# Substitutions in an antibody Fv against a Paraburkholderia CHC2 zinc finger

The binder covered a surface of short strands and connecting loops, with exposed aromatic side chains and several glycines, on a zinc finger CHC2-type domain-containing protein from Paraburkholderia. The target sequence may be just one domain of that protein. Nothing was measured experimentally: all structures and binding effects were computational predictions.

Target: MPSDIIAVVSQFVSLQQGLRAYWGRCPFHDERGMTHFSVNPATQRFYCFGCGRGGGVDDFLRYIEERGKQR

Starting Fv: VH: QVHLEESGGGLVKPGGSLRLSCVASGFTFNDYLMSWIRQAPGKGLEWLSYIARNNLLESNADSMKGRFTISRDNARSSLYLQVHSLRVEDTAVYYCARDHKVGGLNTNAFDHWGQGTLVTVSS VL: QSALTQPPSASGTPGQRVTISCSGSSSNIGRTYVHWYQQLPGTAPKLLIYSNNNRHSGVPDRFSGSRSGTSASLAISGLRSEDEADYYCAALDTDLDGFVFGTGTKVTVL

Predicted complex (target, then binder):
């Protein structure tokens, strides 16, 4: 069953609503900077302006799983 | 030596089209987010569009929506801006620029710019 | 498209300190990094300060940046004639899904 990307990502990232997308801190890298991670509910895609990772819900979950293995 | 070189500008009539090019050298083009920025004569800088590596995301400024298309050819280390339905207010120098990286992460500053290519829209 | 607000001009005599403000909003400076560019007459912009307060390679330490709330500031200490240029702030804007530049400040060395 496909899941809404906002619902999935918000379980891992504290998101703030912007005008067209939600924004937060990227969960895939250790930079503790400004809000560089976007999640667009219309396109159902995410993108990090810091590390350059992006994609859909399945890509997000795959990157989260990869981060967990590196621990 | 990082180098960016724009081309494809020139004189065009209102309603016309141009394809602007930016050829990159001296760095791994494929890894970088790239942008187009323009500057009308005597005016400030205006961001137009960006394209992320691997086409993961692209965005255009609202003022350009529907008239400008950004693209990249990683095999040729080239960035493009296709501009349609040109208007007099599109007269500007058009720059390509690359996103700055520190420690493998983008800062979202533009650390290298080309020399610019002039587009003049006039009857 | 929104722009970051800068004073249109600033001036000083050689050796003085000049500051340039950059006023934004919660969608840009309030939550993303601010960068500063110098544009000498007839040339492309050059990165001066990235991520609020870091000098780009080759930039003298008399240039400094700061950010507070939704505003940022560029300071030029020990003003020199070669500092006469236009200066722009810039930031990612989360409402525009894109970048925004400041309106620009022309610095004149008297």
């Amino acid at each position: 069953m496909p899941s809404d990307i906002i619902a999935v990502v918000s379980q891992f990232v504290s998101l703030q609503q912007g005008l067209r997308a939600y924004w937060g801190r990227c969960p895939f890298h250790d930079e503790r900077g400004m809000t560089h991670f976007s999640v667009n509910p219309a396109t159902q895609r995410f993108y990090c302006f810091g590390c350059g990772r992006g994609g859909g819900v399945d890509d997000f979950l795959r990157y989260i799983e990869e981060r967990g293995k590196q621990r | 030596q990082v180098h960016l070189e724009e081309s494809g500008g020139g004189l065009v009539k209102p309603g016309g089209s141009l394809r602007l090019s930016c050829v990159a050298s001296g760095f791994t083009f494929n890894d970088y987010l790239m942008s187009w920025i323009r500057q009308a004569p005597g005016k400030g800088l205006e961001w137009l569009s960006y394209i992320a590596r691997n086409n993961l995301l692209e965005s255009n400024a609202d003022s350009m929506k529907g008239r400008f298309t950004i693209s990249r050819d990683n095999a040729r280390s080239s960035l493009y801006l296709q501009v349609h339905s040109l208007r007099v207010e599109d007269t500007a120098v058009y720059y390509c620029a690359r996103d700055h990286k520190v420690g493998g992460l983008n800062t979202n500053a533009f650390d290298h710019w080309g020399q610019g290519t002039l587009v003049t829209v006039s009857s | 498209q929104s722009a970051l607000t800068q004073p249109p001009s600033a001036s000083g005599t050689p050796g003085q300190r000049v500051t340039i403000s950059c006023s934004g909003s919660s969608s840009n400076i309030g939550r993303t990094y601010v960068h500063w560019y110098q544009q000498l007459p007839g040339t492309a912009p050059k990165l001066l300060i990235y991520s609020n307060n870091n000098r780009h390679s080759g930039v003298p330490d008399r240039f400094s940046g700061s950010r507070s709330g939704t505003s940022a500031s560029l300071a030029i200490s020990g003003l020199r004639s070669e500092d006469e240029a236009d200066y722009y702030c810039a930031a990612l804007d989360t409402d525009l899904d894109g970048f925004v530049f400041g309106t620009g400040t022309k610095v004149t060395v008297l």

Numbering runs sequentially along each chain and follows no antibody scheme. Binder residues are marked heavy or light, and unmarked residues belong to the target. Each trial made one substitution in the incumbent, the best design up to that point.

## Trial 1: tyrosine in place of heavy Asn108

Heavy Asn108, in CDR-H3, lay against Phe49 and hydrogen-bonded to its backbone. Tyrosine here was likely a major setback for predicted binding, and it was dropped. The variant could not be placed reliably on the target. A large ring probably did not fit where the small amide had reached the target's main chain.

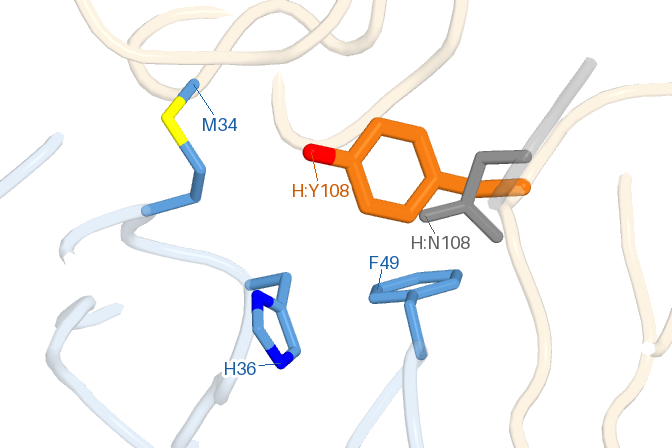
Tyrosine in place of heavy Asn108 near Met34, His36 and Phe49, with the old side chain gray, the new one orange and target residues blue. Only one of the repeated predictions is pictured each time, with dashes for its possible hydrogen bonds; the description keeps to bonds found in a majority of the models.

## Trial 2: arginine in place of heavy Tyr50

Heavy Tyr50, in CDR-H2, also rested against Phe49. In the predictions, arginine appeared to compromise binding, so tyrosine stayed. The arginine still reached Phe49, but the pose shifted, and heavy Ala52 and heavy Leu56 came away from Tyr47. A flexible, charged side chain may have supported the phenyl ring less well than an aromatic one.

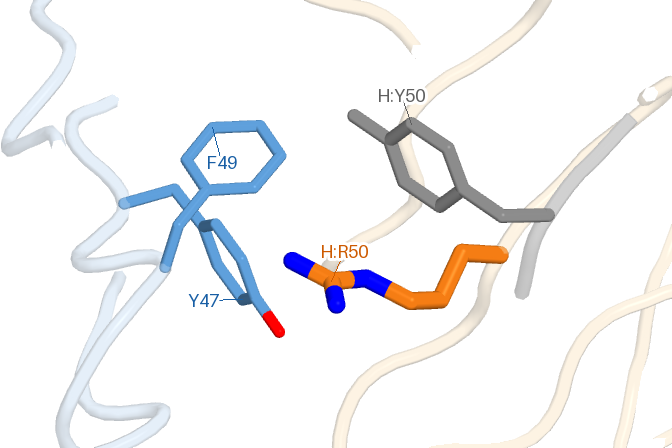
Arginine in place of heavy Tyr50, with Tyr47 and Phe49.

## Trial 3: tyrosine in place of light Thr94

Light Thr94, in CDR-L3, touched Trp23 and made a backbone hydrogen bond to it. Tyrosine left the predicted stability of the complex about the same and was not kept. It preserved both interactions, reached His36 and hydrogen-bonded to the Thr35 backbone. However, light Arg31 lost its hold on Thr35, so the gains and losses may have cancelled.

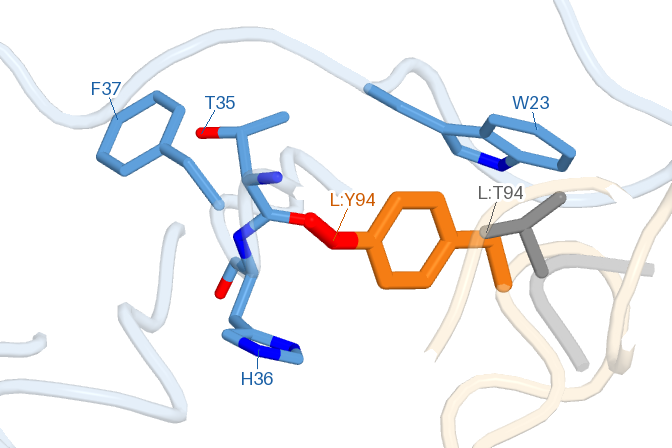
Tyrosine in place of light Thr94, with Trp23, Thr35, His36 and Phe37.

## Trial 4: proline in place of heavy Leu56

Heavy Leu56, in CDR-H2, leaned on Tyr47. Proline at this position had a neutral influence on predicted binding, and the incumbent stood. The proline made no lasting target contact, but heavy Asn55 gained a hydrogen bond to Arg45 and light Phe99 met Phe49, which perhaps made up for the loss.

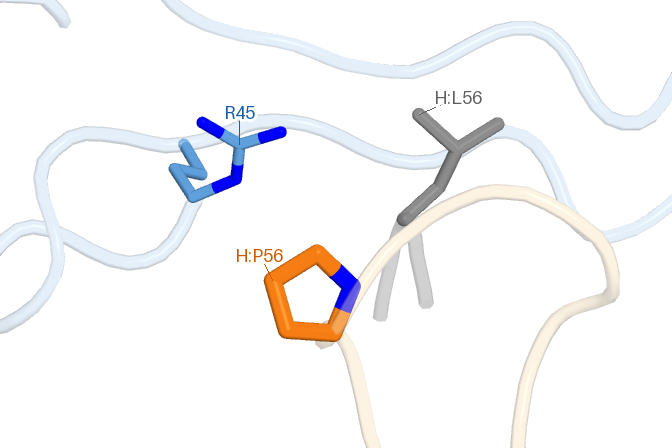
Proline in place of heavy Leu56 near Arg45, with the old binder laid onto the new pose.

## Trial 5: arginine in place of heavy Asn106

Heavy Asn106, in CDR-H3, sat against Gly50, with hydrogen bonds that included one between the two backbones. Checked in silico, arginine looked like an upgrade, and this design became the incumbent.

The backbone pairing survived, and the longer residue extended its contact to Phe49 and Gly52. In CDR-H2, heavy Arg53 settled against Tyr47 and Gly52, and heavy Leu56 gained a backbone hydrogen bond to Arg45. Glycines leave the main chain exposed, so the benefit plausibly came from laying a long side chain across this open stretch.

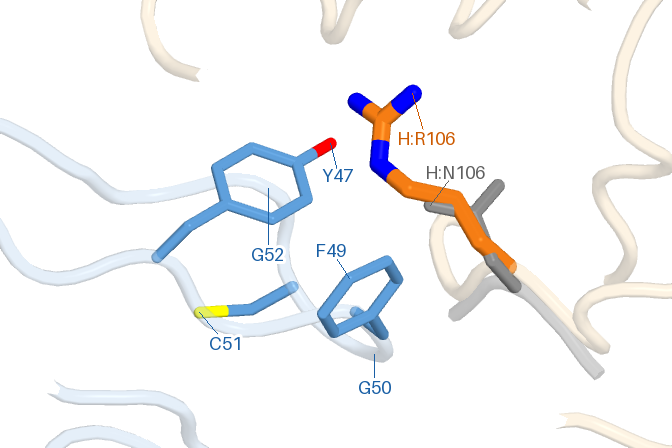
Arginine in place of heavy Asn106, with Tyr47, Phe49, Gly50, Cys51 and Gly52.

## Trial 6: phenylalanine in place of heavy Leu56

Heavy Leu56 now touched Tyr47 and Gly54, alongside its backbone hydrogen bond to Arg45. With phenylalanine, predicted binding worsened, and leucine was retained. The new residue had no consistent target contact. Proline had also lost contact, at no evident cost, so the ring's bulk may have added a problem in seating the loop.

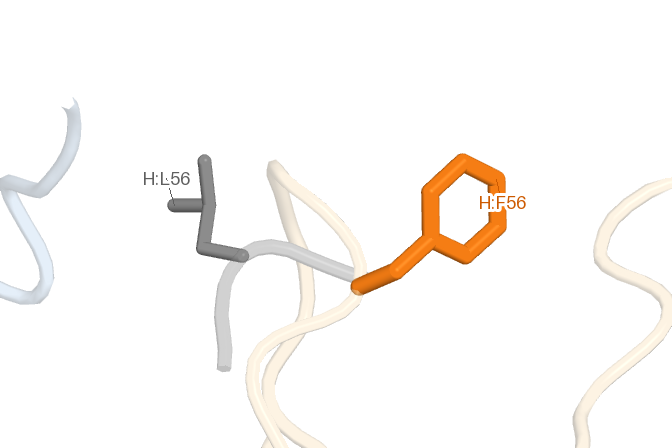
Phenylalanine in place of heavy Leu56, with the old binder laid onto the new pose and no target residue close enough to draw.

## Trial 7: tryptophan in place of heavy Leu33

Heavy Leu33, in CDR-H1, was another of the side chains surrounding Phe49. Tryptophan was likely a severe setback for modelled binding and was discarded. No dependable binding arrangement emerged. The indole was probably too large for the space beside Phe49, even though it kept the position hydrophobic.

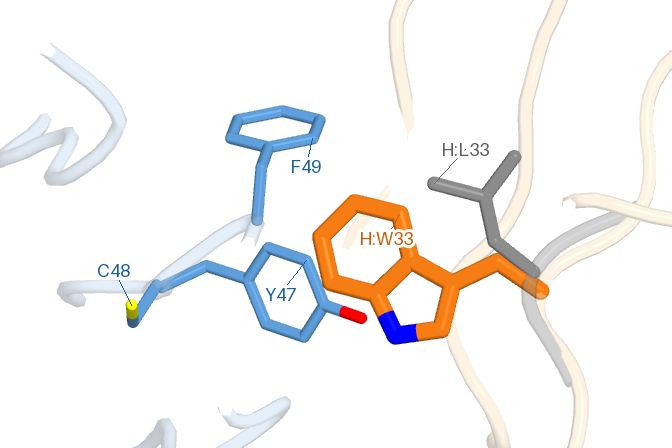
Tryptophan in place of heavy Leu33 near Tyr47, Cys48 and Phe49, with the variant laid onto the earlier design's pose.

## Trial 8: arginine in place of heavy Ala52

Heavy Ala52, in CDR-H2, made a small contact with Tyr47. By the calculations, arginine appeared to weaken binding, so alanine remained. The arginine touched Tyr47 and Gly54, but neighboring heavy Arg53 lost its contact with Tyr47 and Gly52, including a hydrogen bond to the Gly52 backbone. The adjacent arginines may have competed for room or repelled each other.

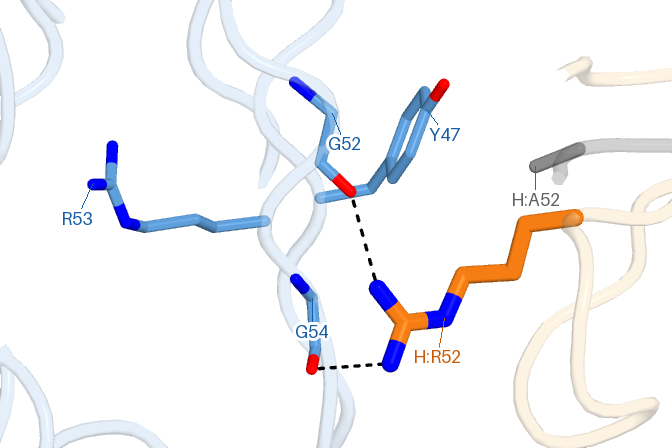
Arginine in place of heavy Ala52, with the target's Tyr47, Gly52, Arg53 and Gly54.

## Trial 9: glycine in place of heavy Asn108

In the incumbent, heavy Asn108 still hydrogen-bonded to the Phe49 backbone. Glycine destabilized the predicted complex and was not adopted. The position lost steady contact with the target, and heavy Arg53 slipped off Tyr47 and Gly52. Together with the tyrosine result, this suggested a need for a compact polar side chain: glycine could not supply the bond, and tyrosine was probably oversized.

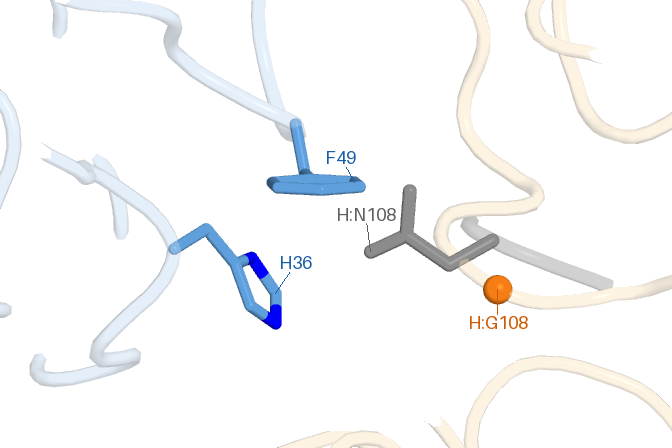
Glycine in place of heavy Asn108, with His36 and Phe49.

## Trial 10: asparagine in place of light Arg31

Light Arg31, in CDR-L1, hydrogen-bonded to Gln16 and lay along Thr35, backbone bonded to backbone. Asparagine had a neutral influence on computed binding, leaving the incumbent in place. The shorter residue gave up those interactions and only grazed Met34. They may have been worth little, since exposed hydrogen bonds often just replace bonds to water.

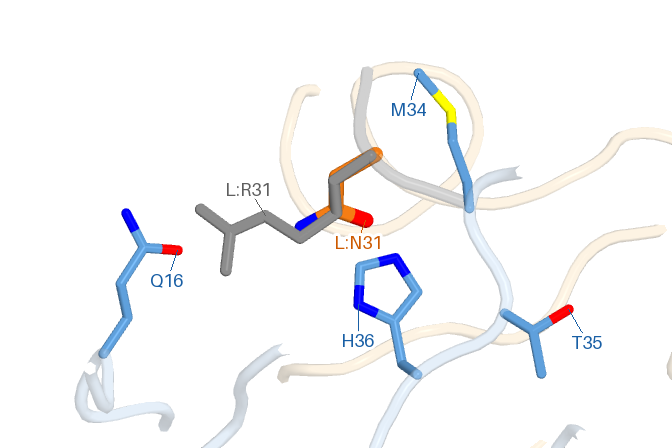
Asparagine in place of light Arg31, with Gln16, Met34, Thr35 and His36.

## Trial 11: proline in place of heavy Leu56, with heavy Arg106 present

Proline was tried again, now replacing a heavy Leu56 that contacted Arg45, Tyr47 and Gly54. In silico it looked like a wash, and it was not carried forward. The proline rested against Arg45. Heavy Leu33 reached Tyr47 and heavy Leu57 met Arg45 and Gly54, while heavy Arg53 left Tyr47 and Gly52. The interface seemed able to redistribute its contacts around a compact, rigid residue.

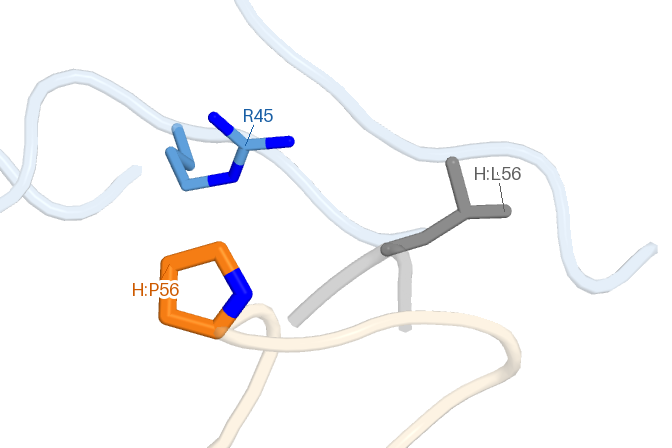
Proline in place of heavy Leu56 beside Arg45, with the old binder laid onto the new pose.

## Trial 12: glycine in place of heavy Val102

Heavy Val102, in CDR-H3, had no persistent contact with the target. With glycine, predicted binding improved, and the variant became the incumbent.

The glycine made no steady contact either. Elsewhere, light Tyr33 reached Glu31, light Leu92 reached His36, and light Asp95 paired its backbone with that of Leu19, while heavy Arg106 left Phe49. Removing a branched side chain may have let CDR-H3 settle differently, but the contacts did not establish a cause.

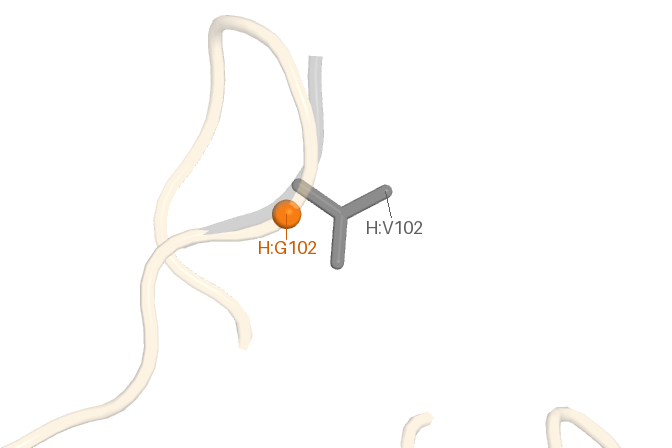
Glycine in place of heavy Val102, with no target residue close enough to draw.

## Trial 13: alanine in place of heavy Leu57

Heavy Leu57, in CDR-H2, lay against Arg45 and Tyr47. Alanine was likely an improvement in predicted binding, and it joined heavy Arg106 and heavy Gly102 in the new incumbent.

The alanine touched Tyr47 alone, and the backbone hydrogen bond to Arg45 passed from heavy Leu56 to heavy Asn55. A methyl group apparently sufficed against the tyrosine, and the smaller side chain may have eased the loop's fit along the target strand.

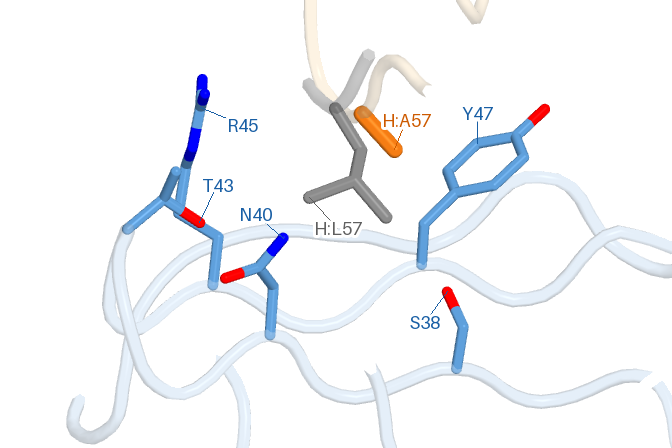
Alanine in place of heavy Leu57, with Ser38, Asn40, Thr43, Arg45 and Tyr47.

## Trial 14: valine in place of light Asp97

Light Asp97, in CDR-L3, nestled against Leu19, Arg20 and Ala21, hydrogen-bonding to their backbones, and also touched and hydrogen-bonded to Trp23. In the models, valine appeared to compromise binding, so aspartate stayed. Only contact with Trp23 remained at this position. A carboxylate can gather the backbone NH groups of a loop, and valine's inability to do so probably explained the loss.

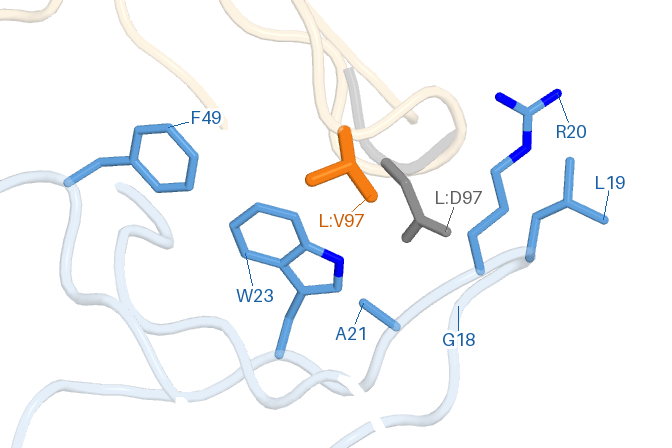
Valine in place of light Asp97, with Gly18, Leu19, Arg20, Ala21, Trp23 and Phe49.

## Trial 15: glycine in place of heavy Leu56

Heavy Leu56 was at this point resting on Tyr47 and Gly54. Glycine strongly destabilized the predicted complex and was set aside. It merely brushed Arg45. Lost contact alone was an unlikely explanation, because proline had been tolerated in earlier incumbents. Glycine may have left CDR-H2 too flexible, whereas leucine and proline could hold a useful shape without the bulk of phenylalanine.

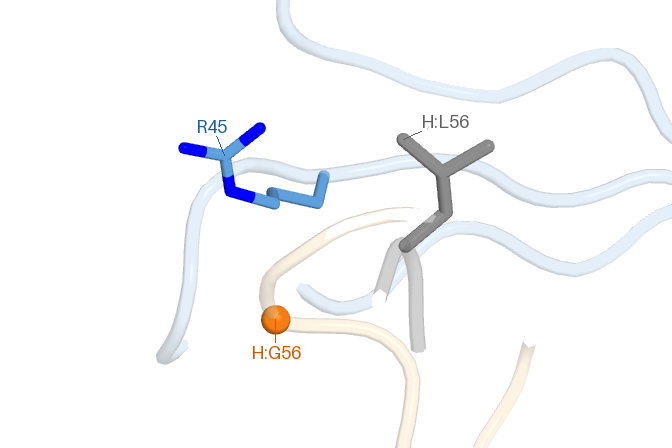
Glycine in place of heavy Leu56 near Arg45, with the old binder laid onto the new pose.

## Trial 16: valine in place of light Leu92

Light Leu92, in CDR-L3, bridged Trp23, His36 and Phe49. Valine here strongly disfavored predicted binding, and the incumbent was kept. The valine reached only Trp23, and light Asp97 no longer lay against that ring. Being a carbon shorter and branched nearer the backbone, valine probably left a gap among the aromatic side chains.

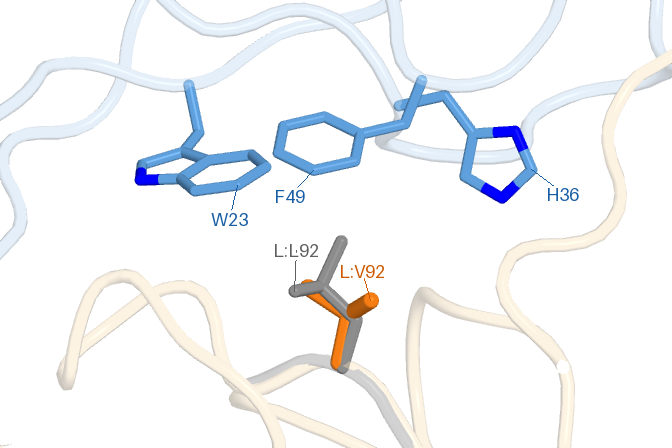
Valine in place of light Leu92, with Trp23, His36 and Phe49.

## The final design

The best design came from trial 13, with arginine in place of heavy Asn106, glycine in place of heavy Val102 and alanine in place of heavy Leu57. Its predicted binding was far better than that of the starting Fv, and its interface was modelled with confidence.

Final Fv: VH: QVHLEESGGGLVKPGGSLRLSCVASGFTFNDYLMSWIRQAPGKGLEWLSYIARNNLAESNADSMKGRFTISRDNARSSLYLQVHSLRVEDTAVYYCARDHKGGGLRTNAFDHWGQGTLVTVSS VL: QSALTQPPSASGTPGQRVTISCSGSSSNIGRTYVHWYQQLPGTAPKLLIYSNNNRHSGVPDRFSGSRSGTSASLAISGLRSEDEADYYCAALDTDLDGFVFGTGTKVTVL

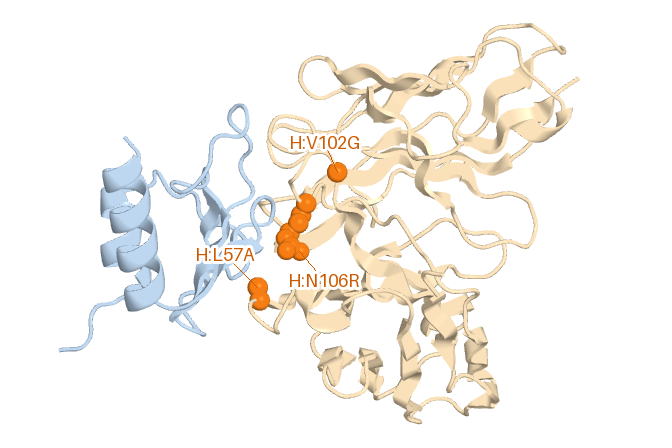
The whole final complex, with the target pale blue, the binder pale orange and the side chains that differ from the start as orange spheres.

## What this target wants from a binder

The predictions favored a closely fitted enclosure for Phe49: leucine at heavy 33, tyrosine at heavy 50, asparagine at heavy 108 to bond to its backbone, and leucine at light 92 to span across to Trp23 and His36. Large rings at heavy 33 or heavy 108, and shortening light 92, were among the costliest changes.

Exposed target backbone was well served by arginine at heavy 106, along Gly50 and Gly52, and by aspartate at light 97, against the loop from Leu19 to Ala21. Around Tyr47, the models preferred alanine at heavy 52 and heavy 57, with leucine at heavy 56, where proline was also tolerated. Glycine was favored at heavy 102, away from direct contact, while light 31 and light 94 each accepted a change with little effect.

The predictions also argued against arginine at heavy 50 or heavy 52, glycine at heavy 56 or heavy 108, phenylalanine at heavy 56, and valine at light 97.